# A minibinder against a HigA family antidote protein

The starting design was a helical minibinder of 92 residues that lay against a HigA family addiction module antidote protein from Gammaproteobacteria. All structures and outcomes here were computed rather than measured, each effect coming from a comparison of predicted interfaces.

Target sequence: MAKITVHPGGFIKRNYIDELGLTATELAGALEVSESTLSRLVHEKIDLSPALAVKVSKVLGRSAESWMAMQANHTLARCQADLEQWTPTKQVTAEGLVAVKAGKSKARKKAGTKTATA

Starting binder sequence: SKRDELEVFLEQVFNLGLMLLPNLSKKQKKKFYKIFRKEKRKFFRRVFKKGESKEKALLKALDELLKKFLKGEELERIKKEIFEVMKKNEEN

This is the structural model for those sequences.
């Protein structure tokens, strides 16, 4: 079953910026981050960093843990899609490192989302 | 809080709705979001002020949102799909 996730940047845009009529300048100021960083975050171009999650929790509410879980679920879903074709050639077992039957794994490309700096 | 959890729930519904309607123009996506905001406010009123179940309130919100973009059998099929996917998503 496909997992439906939410990027915290889009969540902030829709539920705080749009709902409360904030400007990006005001929110970036309150968070003490650049407007560029906030813009990339709310457009889902970068991940929410733990440091920024703490700031967001203090300025917007919710727990830092919940903000990080939202980001982690989104990032993990993206990585699982990107690595769908990758399979390991070895696995760790109680007997140590053991070979697995060959898969069709390849590191083909990387989807890049940079982590937001707080 | 229960309200905080329902906000995430509705955002997941929003994303799923956009996934199942991939051919919307930029203008239609803005309309979709505008209606979603309106229906989200009604959803919270139905659940917290009128005591409706989350499931009943969701179906009402989906009907109002999606009927602006879909009709007939397609509308009913997509509503049912979103409802079923979201129920499974919560069980995790």
């Amino acid at each position: 079953m496909a997992k439906i996730t939410v990027h915290p940047g889009g969540f902030i845009k829709r539920n705080y910026i749009d709902e409360l009529g904030l400007t990006a300048t005001e929110l970036a100021g309150a968070l003490e981050v650049s407007e560029s960083t906030l813009s990339r975050l709310v457009h889902e171009k970068i991940d929410l960093s733990p440091a920024l999650a703490v700031k967001v929790s203090k300025v917007l509410g919710r727990s830092a843990e919940s903000w990080m879980a939202m980001q982690a679920n989104h990032t993990l879903a993206r990585c699982q899609a990107d690595l769908e074709q990758w399979t390991p050639t070895k696995q760790v077992t109680a007997e140590g490192l053991v070979a697995v039957k060959a898969g069709k794994s390849k590191a083909r490309k990387k989807a890049g989302t940079k982590t937001a700096t707080a | 809080s229960k309200r905080d959890e329902l906000e995430v729930f509705l955002e997941q519904v929003f994303n799923l709705g956009l996934m199942l309607l991939p051919n919307l123009s930029k203008k239609q996506k803005k309309k979709f979001y505008k209606i979603f905001r309106k229906e989200k406010r009604k959803f919270f009123r139905r659940v917290f002020k009128k005591g409706e179940s989350k499931e009943k309130a969701l179906l009402k919100a989906l009907d109002e949102l999606l009927k602006k973009f879909l009709k007939g059998e397609e509308l009913e099929r997509i509503k049912k799909e979103i409802f079923e996917v979201m129920k499974k998503n919560e069980e995790n």

The binder's first helix supplied most of the interface. Its Asp4 and Glu7 formed salt bridges with target Arg62, while Glu7, Val8 and Glu11 gathered around target Phe11. Glu11 also paired with target Arg14, against which binder Phe14 rested. Further along, binder Gln12, Asn15 and Met19 met the target's N-terminal loop at Ile4 and Thr5. From the second helix, Tyr33, Arg37, Lys40 and Arg41 faced a helical patch of the target comprising Arg14, Asn15, Asp18 and Glu19, and Lys88 of the fourth helix touched target Met1.

Each mutant was made from, and compared with, the best design up to that point, called the reference.

## 1. Y33F

With Y33F in the second helix, the modelled interface deteriorated sharply. Tyr33 had rested against target Arg14 and Asp18 and formed a hydrogen bond with the latter. Phenylalanine retains the ring without the hydroxyl, which suggests that this bond mattered. The mutant could not be placed reliably on the target, however, so its contacts remained unknown.

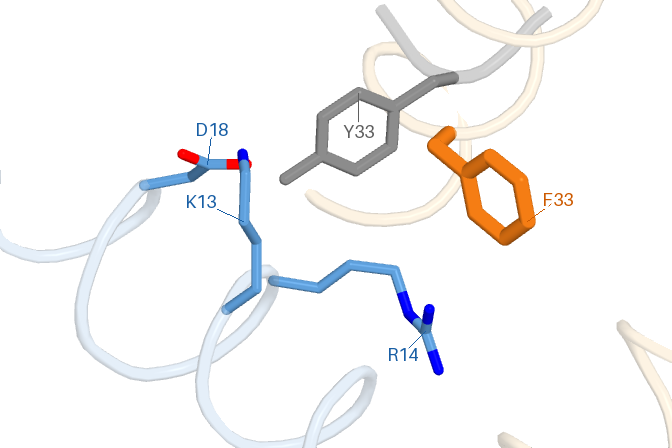
Y33F is shown near target Lys13, Arg14 and Asp18, with the old side chain in gray, the new one in orange and target residues in blue. These views use one predicted model apiece and draw its polar contacts as dashes; the text follows the consensus of the predictions, so the two can differ.

## 2. F14I

F14I, in the first helix, left predicted binding essentially unchanged and was not retained. Isoleucine only grazed target Arg14, where the phenyl ring had packed, and binder Tyr33 lost its contacts with target Asp18. The Tyr33 hydrogen bond was therefore apparently dispensable in some settings.

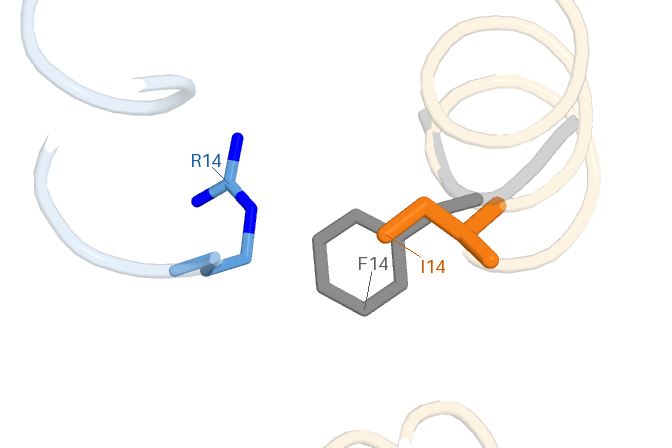
F14I is shown beside target Arg14.

## 3. M19R/V85A

The M19R/V85A mutant was predicted to bind much more tightly and became the reference. In the first helix, Met19 had leaned on target Ile4, whereas Arg19 donated a hydrogen bond to the backbone of target Lys3. Position 85, in the fourth helix, made only marginal contact with Ile4 before and after. Elsewhere, binder Arg37 stopped packing against target Asp18, and binder Arg41 lost its salt bridge to target Glu19. Exposed loop carbonyls are good partners for a guanidinium group, making the new bond a plausible source of the gain, although neither substitution was made alone.

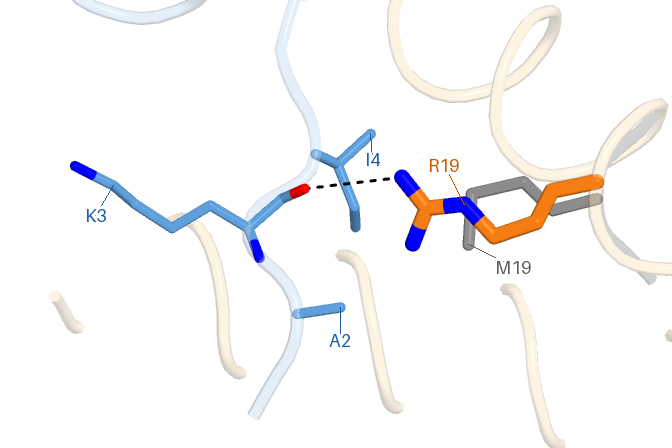
M19R is shown with target Ala2, Lys3 and Ile4.

## 4. R19K

The predicted effect of R19K was strongly negative. Lysine preserved the positive charge but lost the bond to the backbone of target Lys3 and found no lasting partner. Charge alone thus seemed insufficient, and the site probably depended on arginine's reach and its several hydrogen bond donors.

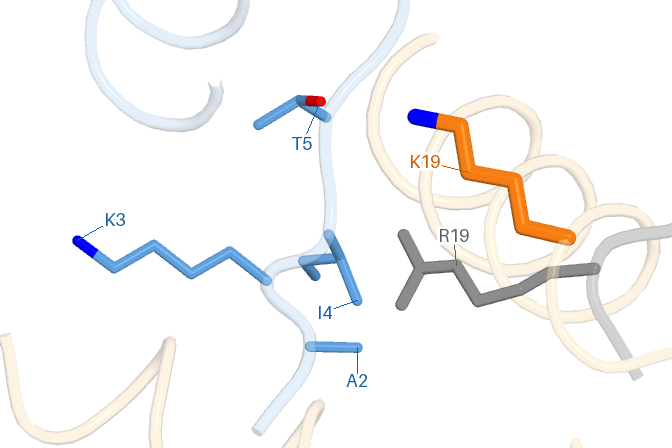
R19K is shown alongside target Ala2, Lys3, Ile4 and Thr5.

## 5. K40Y

K40Y, in the second helix, was predicted to weaken binding. Tyrosine formed a hydrogen bond with target Asn15, just as lysine had. Binder Val8 lost contact with target Phe11, while other contacts appeared, including the salt bridge from binder Arg41 to target Glu19. These mixed changes offered no clear explanation.

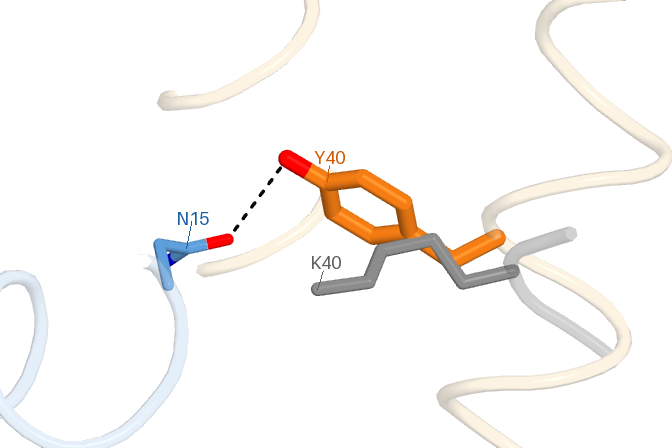
K40Y is shown next to target Asn15.

## 6. N89T

The modelled interface deteriorated greatly with N89T, in the fourth helix. Asn89 had lain against target Ile4 in the reference, and the mutant yielded no dependable bound arrangement. A β-branched threonine may have suited the helix or the neighbouring target loop poorly, but the contacts could not establish a cause.

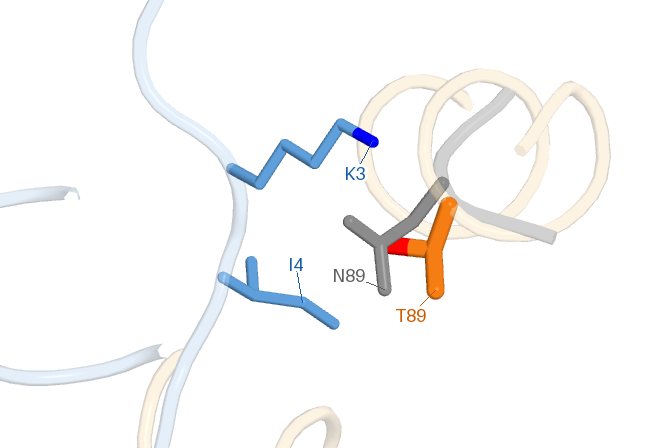
N89T is shown with target Lys3 and Ile4.

## 7. E11T/N15M

The first-helix pair E11T/N15M had a roughly neutral predicted effect, and the reference stood. Thr11 kept the contacts of Glu11 with target Phe11 and Asn15 but gave up those with Val6 and Arg14, including the salt bridge. At binder position 15, methionine exchanged a hydrogen bond to the backbone of target Thr5 for packing against Val6. Binder Val8 also reached target Met70, while the salt bridge from binder Asp4 to target Arg62 disappeared. Added packing may have offset the lost polar interactions.

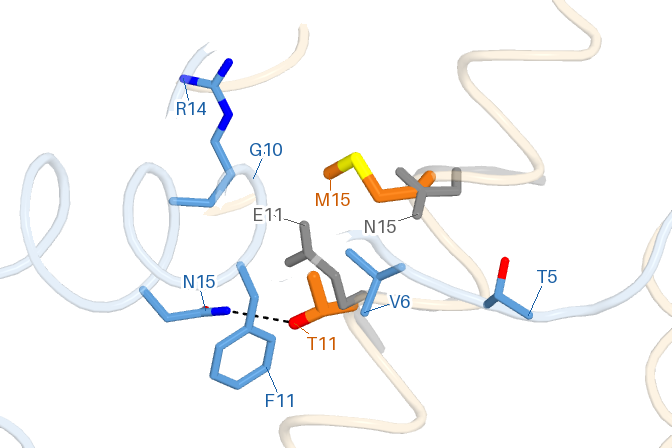
E11T/N15M is shown among target Thr5, Val6, Gly10, Phe11, Arg14 and Asn15.

## 8. D4N/E7Y

The D4N/E7Y mutant was predicted to bind more weakly. Both original residues, near the start of the first helix, had formed salt bridges with target Arg62. Asn4 retained the packing and backbone hydrogen bond to that arginine, and Tyr7 still lay against target Phe11, but neither carried a charge. Leaving Arg62 without its acidic partners was a likely cost, and binder Phe14 and Tyr33 also lost contacts.

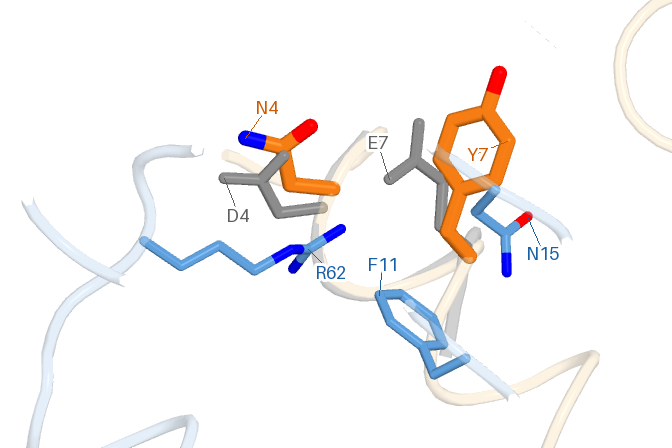
D4N/E7Y is shown with target Phe11, Asn15 and Arg62.

## 9. Q12M

The modelled interface improved with Q12M, which joined M19R/V85A in the reference. Gln12, in the first helix, had both touched target Ile4 and bonded to its backbone. Methionine kept only the packing, and binder Glu11 ceased to pack against target Arg14 while retaining the salt bridge. A flexible nonpolar side chain probably suited Ile4 well enough to outweigh the lost hydrogen bond, whose value is reduced by the cost of removing water from an amide.

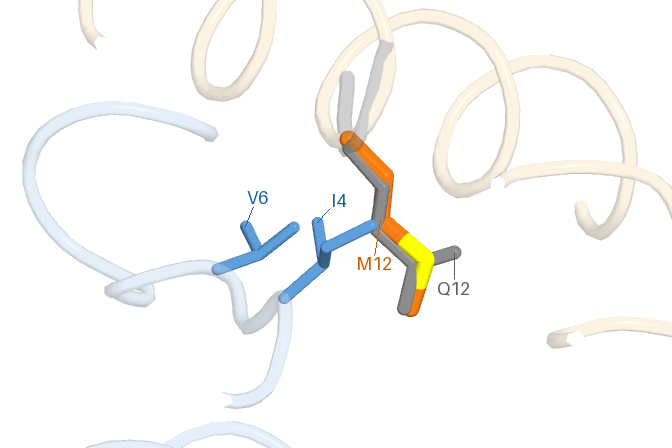
Q12M is shown beside target Ile4 and Val6.

## 10. M12V/N15E

Much weaker binding was predicted for M12V/N15E. Valine still touched target Ile4. Glu15 replaced the bond to the backbone of target Thr5 with a salt bridge to Arg14, but also came close to the like charge of target Glu44. Binder Arg19 meanwhile lost the backbone bonds to target Ala2 and Lys3 that it made in the reference. Repulsion and a looser hold on the loop could both have contributed, and the two substitutions could not be separated.

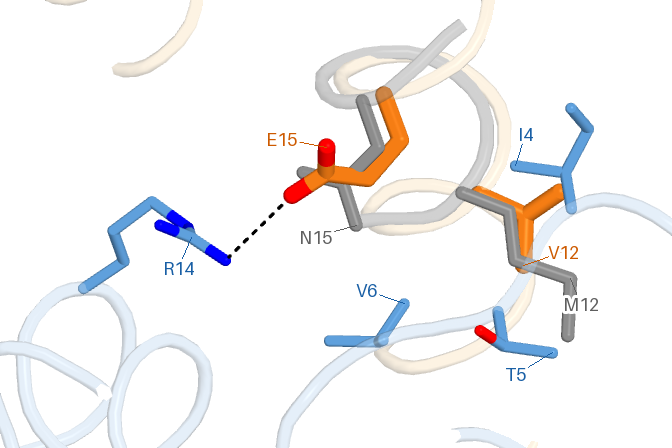
M12V/N15E is shown with target Ile4, Thr5, Val6 and Arg14.

## 11. E7Y

On its own, E7Y had a strongly negative predicted effect. Tyrosine maintained contact with target Phe11, but the salt bridge from position 7 to target Arg62 vanished, as did the one from the unaltered binder Asp4. New packing against target Ile4, Thr5 and Met70 evidently did not compensate. As with D4N/E7Y, the result pointed to the value of charge pairing at Arg62.

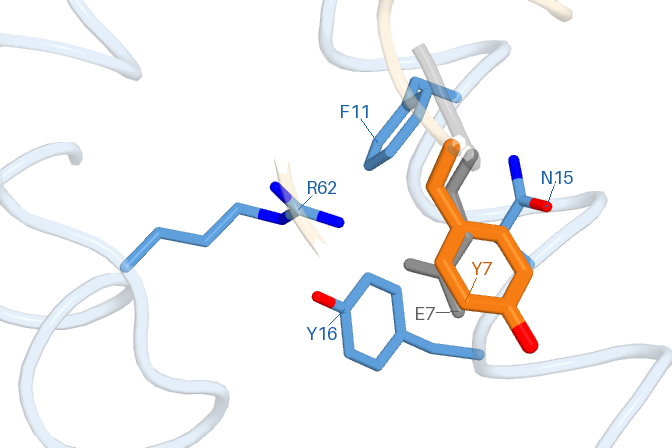
E7Y is shown near target Phe11, Asn15, Tyr16 and Arg62.

## 12. R19L

The R19L mutant was predicted to bind more weakly. Arg19 had rested on target Ala2 and bonded to the backbones of Ala2 and Lys3, whereas leucine made no persistent contact. Its shorter side chain has no hydrogen bond donors, which probably left it unable to hold this part of the loop.

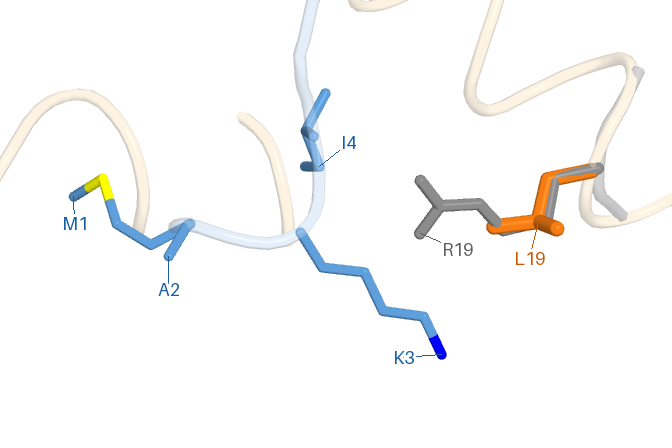
R19L is shown with target Met1, Ala2, Lys3 and Ile4.

## 13. F14Q

F14Q caused the modelled interface to deteriorate. Glutamine formed a hydrogen bond with target Arg14 in place of the ring's packing, and binder Tyr33 disengaged from target Asp18. Because that same loss had been tolerated with F14I, the likelier cause was the replacement of a nonpolar surface beside Arg14 with a flexible amide.

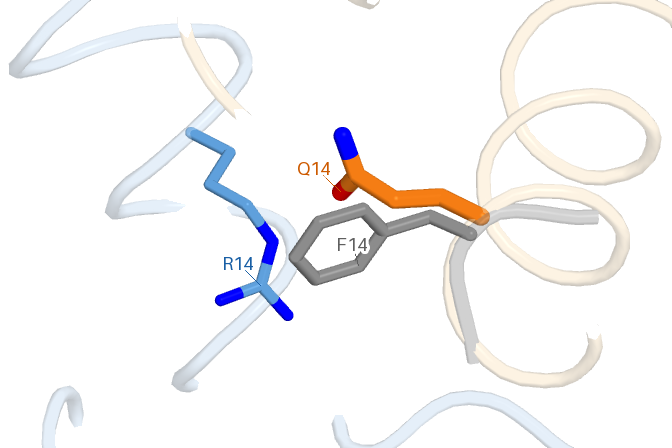
F14Q is shown next to target Arg14.

## 14. E11Y/F14N

Predicted binding fell steeply with E11Y/F14N. Tyr11 spread over target Val6, Gly10, Phe11 and Arg14 and bonded to the Gly10 backbone, but lacked glutamate's salt bridge to Arg14 and hydrogen bond to target Asn15. Asn14 scarcely reached Arg14. Binder Asn15 and Arg19 also lost their bonds to the target's loop backbone, suggesting that the extra packing came at the expense of more valuable interactions. Neither substitution could be blamed individually.

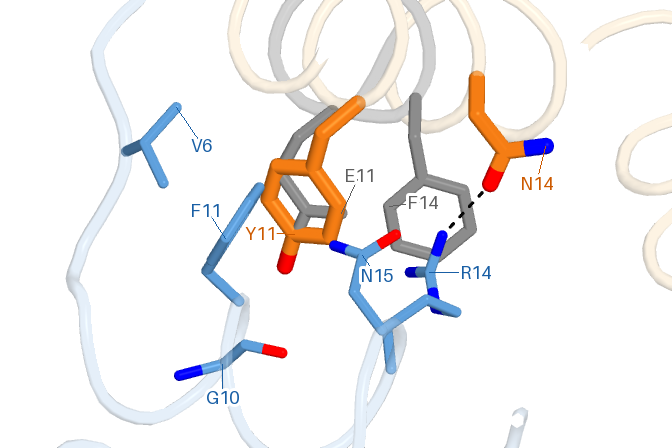
E11Y/F14N is shown among target Val6, Gly10, Phe11, Arg14 and Asn15.

## 15. E11D

The predicted effect of E11D was large and negative. Aspartate preserved the interactions with target Phe11, Arg14 and Asn15 but no longer touched Val6. Binder Phe14 lost its packing against Arg14, and binder Asn15 and Arg19 lost their backbone bonds to target Thr5 and Ala2, respectively. Reaching the same partners with a side chain one methylene shorter may have pulled the first helix out of position.

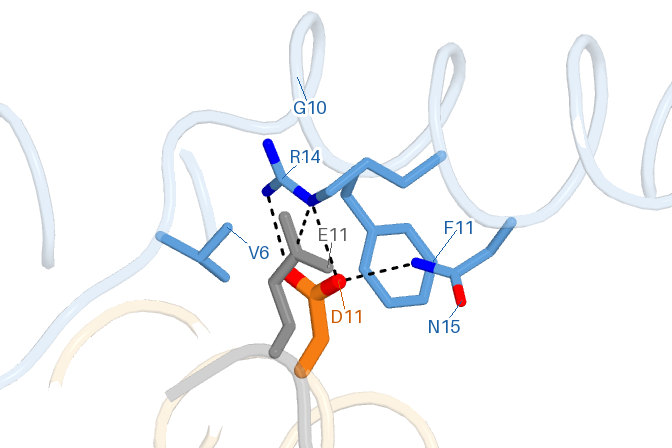
E11D is shown with target Val6, Gly10, Phe11, Arg14 and Asn15.

## 16. N15Q/R19W

Weaker binding was predicted for N15Q/R19W. The longer Gln15 lost the bond to the backbone of target Thr5 and merely brushed Thr5, Val6 and Arg14. Trp19 lay against target Met1 and Ala2 without reproducing arginine's hydrogen bonds. Both positions thus released the loop backbone, and aromatic packing appeared to be an inadequate replacement.

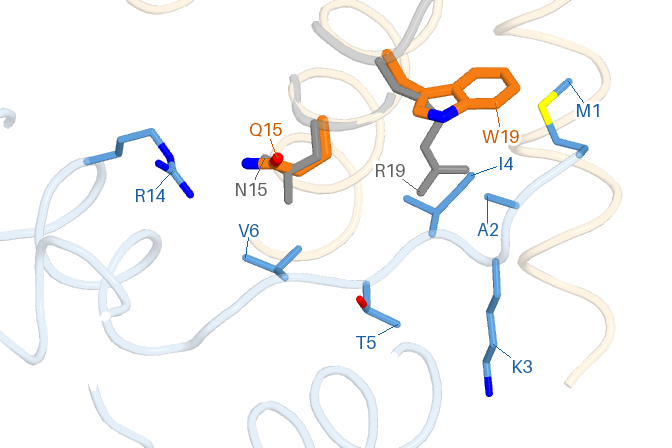
N15Q/R19W is shown with target Met1 through Val6 and Arg14.

## 17. F14Y

The F14Y mutant was predicted to bind more tightly and became the reference. Tyrosine packed against target Arg14 as phenylalanine had, so the contacts did not explain the gain. The phenolic ring may have interacted more favorably with the guanidinium group, or its hydroxyl may have suited the polar surroundings.

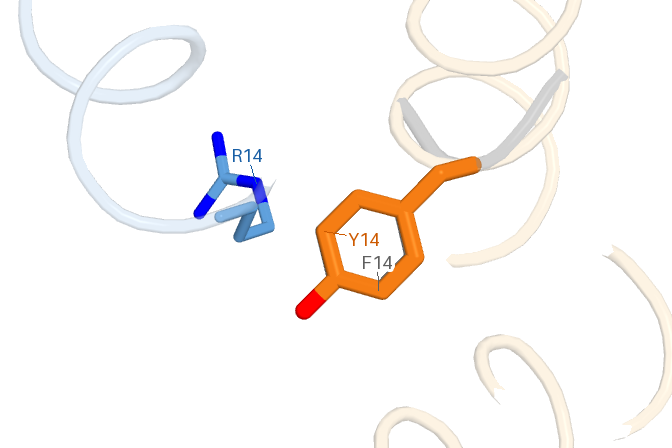
F14Y is shown beside target Arg14.

## The final design and the target's preferences

The best design of the series carried Q12M/F14Y/M19R/V85A. Its interface was modelled with confidence, and it was predicted to bind much more tightly than the starting design.

Final binder sequence: SKRDELEVFLEMVYNLGLRLLPNLSKKQKKKFYKIFRKEKRKFFRRVFKKGESKEKALLKALDELLKKFLKGEELERIKKEIFEAMKKNEEN

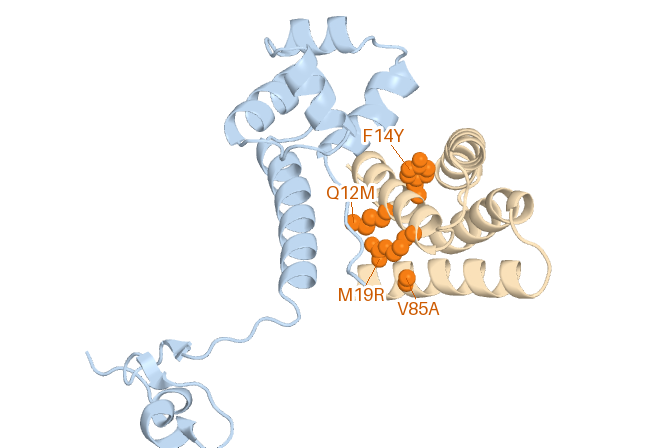
The whole final complex is shown with the target in pale blue, the binder in pale orange and the side chains that differ from the start as orange spheres.

The predictions favored a binder whose first helix held the target's N-terminal loop by both backbone and side chains. Binder Arg19 bonded to the backbones of target Ala2 and Lys3, binder Asn15 bonded to that of Thr5, and binder Met12 and Leu16 offered nonpolar surface to target Ile4. Lysine and leucine were poor replacements at position 19, and methionine was preferred to glutamine at position 12.

Around the target's arginines, the predictions favored acidic residues at binder positions 4 and 7 for Arg62, and glutamate at position 11 with tyrosine at position 14 for Arg14. Isoleucine at 14 was tolerated, as was the pair Thr11 and Met15, whereas tyrosine at 7, aspartate at 11 and glutamine at 14 were best avoided. Beyond the first helix, binder Tyr33, Lys40 and Asn89 were each preferred to the one alternative tried. In general, mutants that introduced an aromatic ring in place of a charged interface residue were predicted to bind more weakly, and even conservative substitutions could be costly when they altered a side chain's reach or hydrogen bonding.